# Side chains at the interface of a minibinder and a bacterial glycosyltransferase

The starting design is a 79-residue minibinder that lays two helices and their connecting loop across a largely helical surface of its target, bacterial N,N'-diacetylbacillosaminyl-diphospho-undecaprenol alpha-1,3-N-acetylgalactosaminyltransferase. Every structure and binding outcome here is computed, not measured.

Target sequence: MDPVLFKFTPEPAGIPVVMLASRLLFDKGVGELVEAARLLKSRGVKCRVALVGEPDPGNPASIPVECLLQWQKEGHTEWWGRRGDMAEVLALANLVVLPSYREGLPKILLEAASCGRAIIAADVPGCREIVIHGKNGILVPVRDPAALAEAVEELLKKPALRAQMGAEGRKLVVKEFSEERVVQETLALYDRLVGKAGAGK

Starting design: MKTLMERVIELAAALREELRKDAADYRQFMKENPDSDKLPDSEGSMRLGRLIYKRRQNRRAMLKLLEPAEKEEELLAKQ

The predicted pose of the binder on its target:
Amino acid sequence: MDPVLFKFTPEPAGIPVVMLASRLLFDKGVGELVEAARLLKSRGVKCRVALVGEPDPGNPASIPVECLLQWQKEGHTEWWGRRGDMAEVLALANLVVLPSYREGLPKILLEAASCGRAIIAADVPGCREIVIHGKNGILVPVRDPAALAEAVEELLKKPALRAQMGAEGRKLVVKEFSEERVVQETLALYDRLVGKAGAGK
Amino acid sequence: MKTLMERVIELAAALREELRKDAADYRQFMKENPDSDKLPDSEGSMRLGRLIYKRRQNRRAMLKLLEPAEKEEELLAKQ
Repeated sequence: MDPVLFKFTPEPAGIPVVMLASRLLFDKGVGELVEAARLLKSRGVKCRVALVGEPDPGNPASIPVECLLQWQKEGHTEWWGRRGDMAEVLALANLVVLPSYREGLPKILLEAASCGRAIIAADVPGCREIVIHGKNGILVPVRDPAALAEAVEELLKKPALRAQMGAEGRKLVVKEFSEERVVQETLALYDRLVGKAGAGK
Repeated sequence: MKTLMERVIELAAALREELRKDAADYRQFMKENPDSDKLPDSEGSMRLGRLIYKRRQNRRAMLKLLEPAEKEEELLAKQ
């Protein structure tokens, strides 16, 4: 993650944007986010739900384009399409969500945190590497649109908490996920330990 | 019989070589596949994510072993 490219920006003004940016697969929890959007609307919570990315037709979990268009027609989500300008796109978000069923280490969450966005993510090992529940975001159970909706509503109603979580998130990822710095520190640790073998003789 | 510190040193040597190899493999992949890390969930981004996760888990495992190994080394030095 490059913290110069993904620099801190203030949240946009106006109706809040809740953003999911990934390949548009059901395994990313897009369906749960759509259902959460329905729940939020039924509760009178004003927000825009943005889906950034595109389907992956070779993947069995790929979301059909027809579903994306229908959800947009029904007013649940906005499909923004595939974007190569992710630093600028993330600046348009108030909150970034990734309710994925599994992740290795989701680069999009590193990038969102670097931009100072609070995160709601699924409680899975890859997301837990980036999100510390209650500090820089909220972890929710997988396949739980109601819990997702509650977490979104809480952060939408608490802009000071959301901003604080975004600031904590940037602090964390710049410190621990700046690849060049952390790789050099890790190699230095291993080099020192290996050097003890030579010195201990 | 190996001390805990001797075992930690062996692990550190192995993890150092793995980190160097993984970094070289990723650099070669990116040389052959420029722009493969530009989009969310792209092959380059996924490969990098797996490497960072593995590196972090390996570092945690090393640090968990290092503290007791240092204590044992101190005790043996007092003999």

Binder helix 1 runs along the target's T186 to A197 stretch, the loop reaches target R23, K28 and K107, and helix 2 presents arginines to target E129 and E176. Each variant is made from, and compared with, the best design so far, called the working design.

## 1. R56->N

Q: Should I prioritize R56->N when choosing which binders to make?

A: No, predicted binding falls sharply. In helix 2, binder R56 forms salt bridges with target E129 and E176 and rests against F177. The variant has no reliable pose, plausibly because asparagine lacks the charge and reach for those bridges.

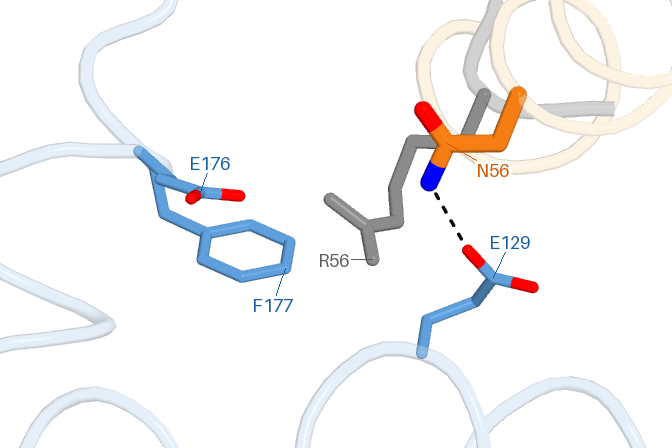
R56->N near target E129, E176 and F177, with the old side chain gray, the new one orange and target residues blue. Dashes in these pictures mark polar contacts in a single prediction; the discussion ignores those that don't recur across predictions.

## 2. M5->V

Q: Which label fits M5->V: beneficial, detrimental or neutral?

A: Strongly detrimental, by prediction. Binder M5, early in helix 1, lies against target K196. With valine, the binder cannot be placed with confidence; the short, branched side chain may fail to reach the lysine.

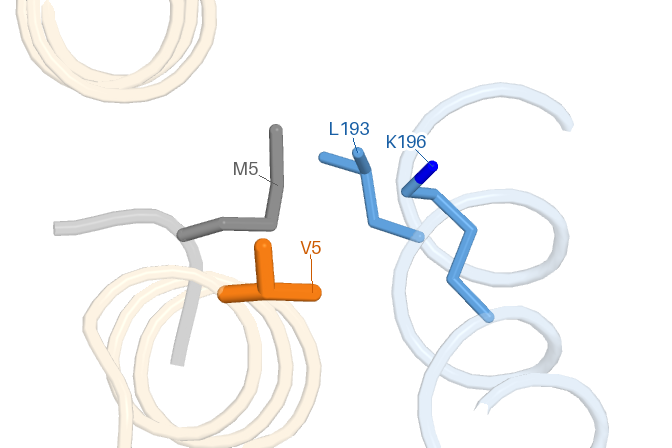
M5->V laid onto the earlier pose, beside target L193 and K196.

## 3. M5->Q

Q: How does M5->Q compare with the working design in predicted affinity?

A: It falls far short, and no dependable pose emerges. Glutamine is about as long as methionine, which suggests that the contact with target K196 needs nonpolar character as well as reach.

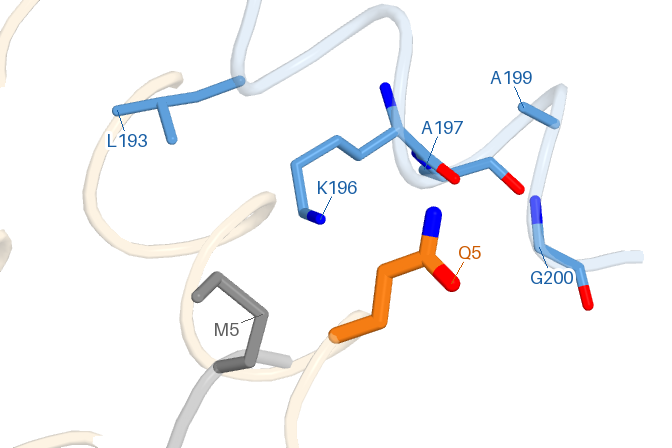
M5->Q laid onto the earlier pose, near target L193, K196 and A197.

## 4. Y53->Q

Q: What is the expected binding outcome of Y53->Q?

A: Likely much impaired. Binder Y53, in helix 2, sets its ring against target E129, which also engages binder R56, Q57 and R60. The variant's placement is uncertain; glutamine may offer too little surface to support this cluster.

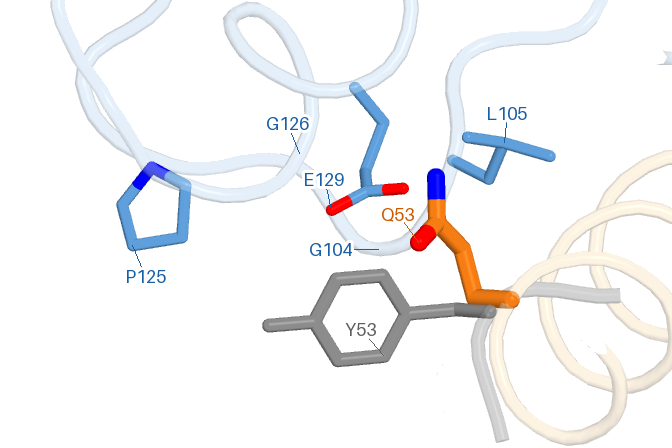
Y53->Q laid onto the earlier pose, near target L105, P125 and E129.

## 5. D37->N

Q: Is the design predicted to bind worse after D37->N?

A: Yes, far worse in the model. Binder loop residue D37 makes a backbone hydrogen bond with target K107, and the variant has no trustworthy pose. Asparagine keeps the size but removes the charge, so attraction to the lysine probably matters.

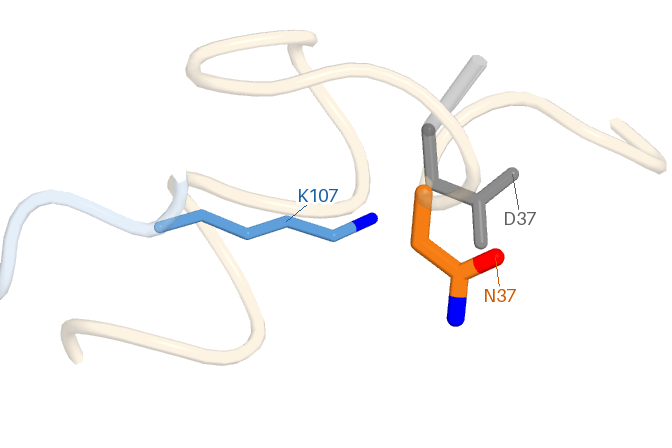
D37->N laid onto the earlier pose, beside target K107.

## 6. S45->Y

Q: What is S45->Y predicted to do to binding?

A: It severely impairs modelled binding. Binder S45, in helix 2, only grazes target K107. With tyrosine the docking is unresolved, perhaps because there is too little room for a ring.

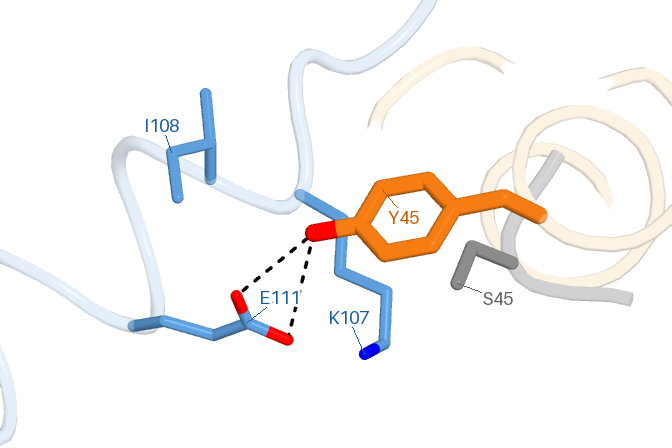
S45->Y near target K107, I108 and E111.

## 7. Y53->V

Q: Does Y53->V deserve priority among binders to make?

A: No, predicted binding drops steeply. Valine removes the ring that meets target E129, and no reliable pose results. Hydrophobicity alone seems insufficient, and valine is also a poor helix former.

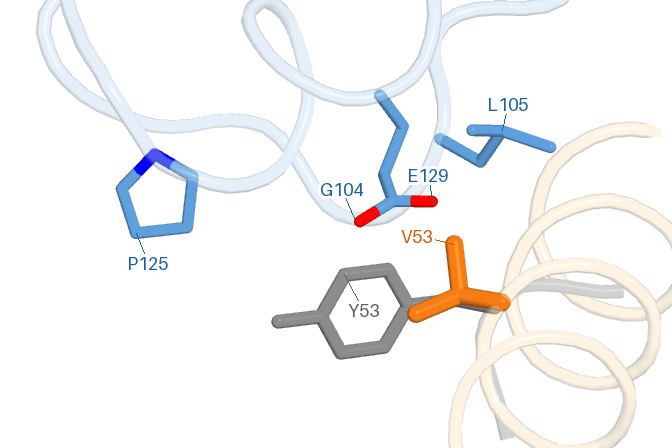
Y53->V laid onto the earlier pose, near target L105, P125 and E129.

## 8. Y53->E

Q: Is Y53->E beneficial, detrimental or neutral?

A: It is predicted to be highly detrimental. The pose is uncertain, but glutamate could repel target E129 where tyrosine rests against it. Since glutamine and valine also fare badly, loss of the ring is the simpler common explanation.

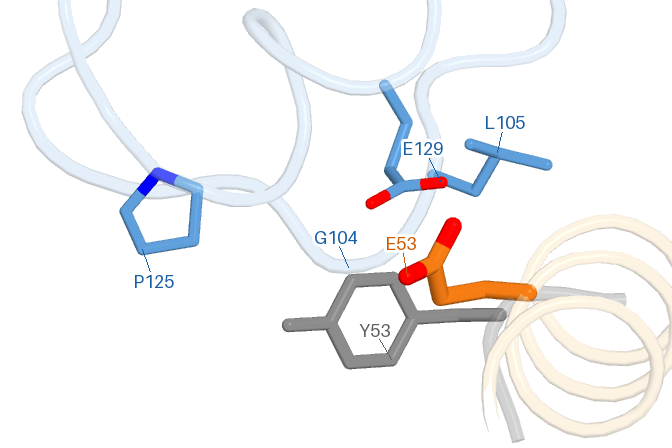
Y53->E laid onto the earlier pose, near target L105, P125 and E129.

## 9. N58->I

Q: How does the computed affinity of N58->I compare with the working design's?

A: It ranks far lower. Binder N58, in helix 2, makes only glancing contact with target Y190, and the variant cannot be positioned reliably. That slight contact does not explain so large a loss.

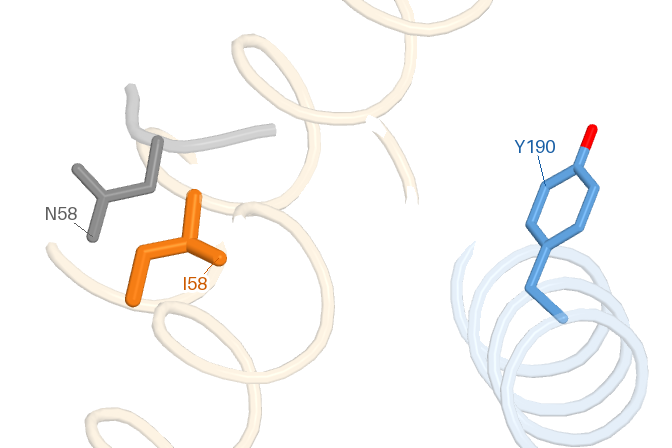
N58->I beside target Y190.

## 10. M5->W

Q: What binding outcome is expected for M5->W?

A: Likely improved. Where methionine meets target K196, tryptophan covers both K196 and L193, and its broad ring plausibly suits their hydrocarbon surfaces. Elsewhere, binder L19 gains contact with target V183, and binder P40 with target A21. Binder R55 leaves target V183, and binder E73 loses its salt bridge to target K196. This variant becomes the working design.

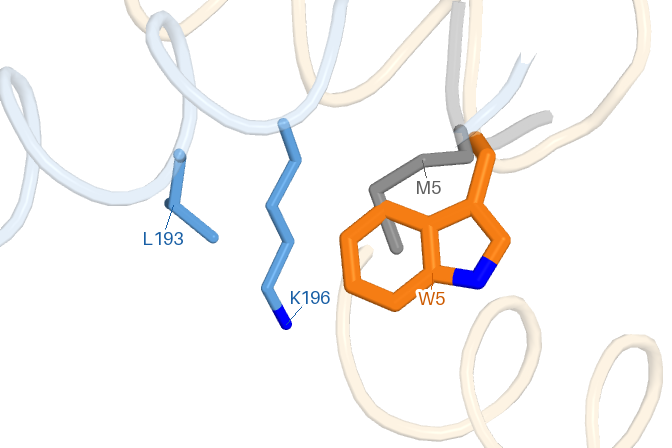
M5->W beside target L193 and K196.

## 11. A12->L

Q: Does A12->L make a worse predicted binder than the working design?

A: Yes, by a wide computed margin. Binder A12, in helix 1, nestles against target Y190 and L193. Leucine yields no convincing pose; its bulk may push the helices apart.

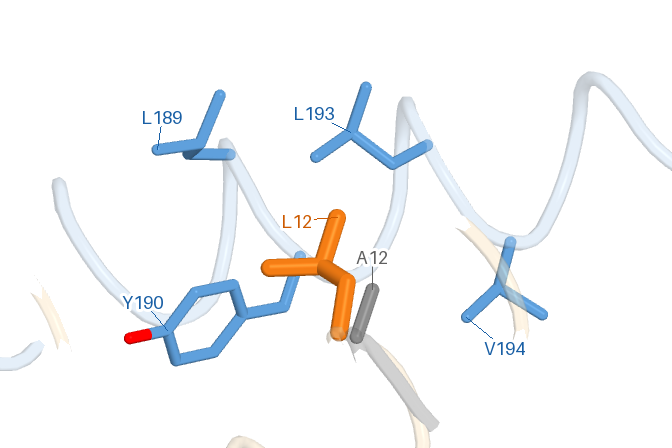
A12->L laid onto the earlier pose, near target L189, Y190, L193 and V194.

## 12. A23->V

Q: What does A23->V do to modelled binding?

A: It enhances predicted binding. Binder A23, in helix 1, has no consistent partner, whereas valine reaches target V183, although binder L19 gives up its own contact there. The added methyl groups probably fill a small nonpolar gap. The working design now carries W5 and V23.

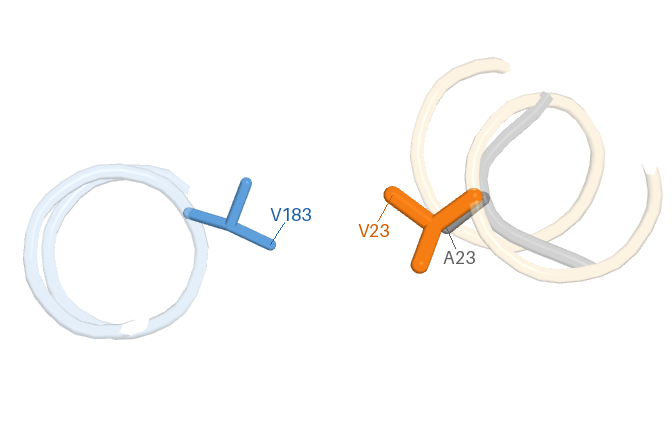
A23->V beside target V183.

## 13. W5->Q

Q: Should I put W5->Q high among binders to make?

A: No, expected binding falls greatly. Binder W5 leans on target K196, while glutamine again leaves the pose in doubt. This supports a preference for a large, mostly nonpolar side chain.

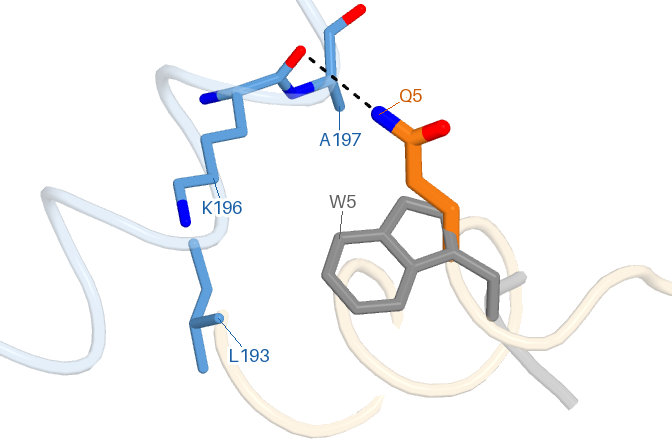
W5->Q near target L193, K196 and A197.

## 14. R55->A

Q: Would you label R55->A beneficial, detrimental or neutral?

A: Very detrimental in the prediction. Binder R55, in helix 2, lies across target V182 and V183, while alanine merely brushes V182 and T186. Arginine's long stem probably serves as packing material.

Other contacts shift too. Binder I52 trades target F177 for V182, and binder V8 and R20 lose target L193 and L187, respectively. Binder R56 gains a hydrogen bond to the target's E176 backbone and binder L63 reaches target L189, but these do not appear to compensate.

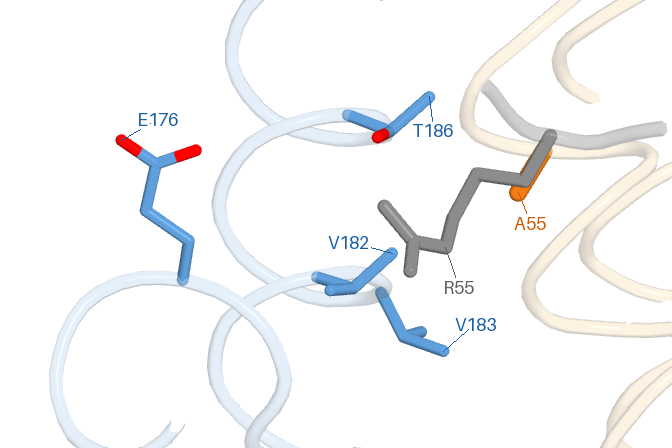
R55->A near target E176, V182, V183 and T186.

## 15. L48->Y

Q: How does L48->Y stand against the working design in predicted affinity?

A: It falls short. Binder L48, in helix 2, skims target E179. Tyrosine contacts target M1, K107 and E179 and hydrogen-bonds to the backbones of target M1 and F177. However, binder V8 loses target L193, and binder R20 loses its packing against target L187. The local gains may come at the cost of seating helix 1.

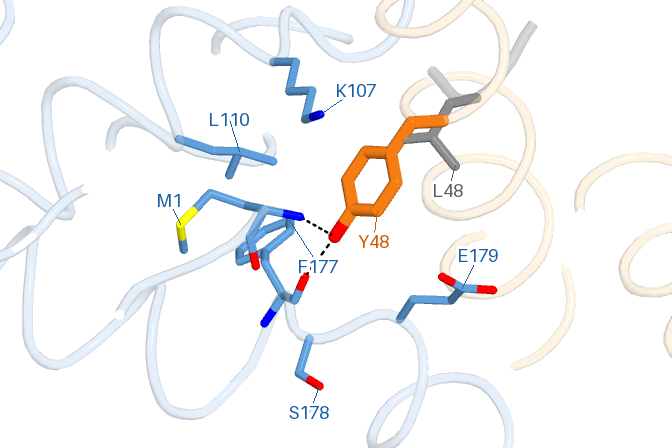
L48->Y near target M1, K107, F177 and E179.

## 16. D41->E

Q: What is the expected effect of D41->E on binding?

A: Likely severely impaired. Binder loop residue D41 forms salt bridges with target R23 and K28 and hydrogen-bonds to the R23 backbone, close to the like-charged target E103. Glutamate keeps the charge but gives no credible pose. Its extra length may misalign these bonds or bring it nearer E103.

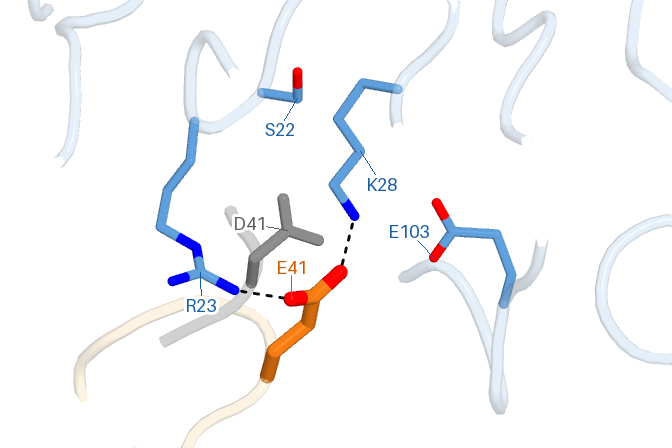
D41->E near target S22, R23, K28 and E103.

## What this target wants

The best design of the series combines M5->W and A23->V. It is predicted to bind far better than the start, with a confidently modelled interface.

Final design: MKTLWERVIELAAALREELRKDVADYRQFMKENPDSDKLPDSEGSMRLGRLIYKRRQNRRAMLKLLEPAEKEEELLAKQ

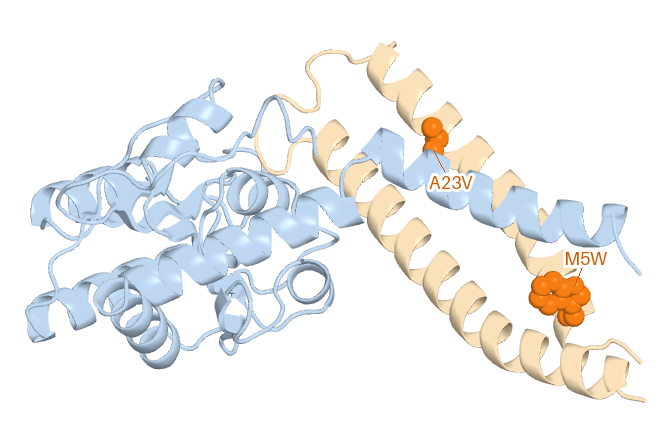
The whole final complex, with the target pale blue, the binder pale orange and side chains that differ from the start as orange spheres.

On binder helix 1, the predictions favor nonpolar side chains sized to their sites: tryptophan at 5 against target K196, alanine at 12 against target Y190 and L193, and valine at 23 against target V183. Binder R16 and R20 add salt bridges to target D191, though no variant tests them.

In the binder loop, they favor aspartate at 37 near target K107 and at 41 beside target R23 and K28. On helix 2, they favor tyrosine at 53 against target E129, arginine at 55 across target V182 and V183, and arginine at 56 bridging target E129 and E176.

They disfavor small or polar replacements at binder position 5, added bulk at 12, 45 and 48, isoleucine at 58, and shorter side chains at 53, 55 and 56. Even conservative loop mutations, neutralizing D37 or lengthening D41, carry large predicted costs.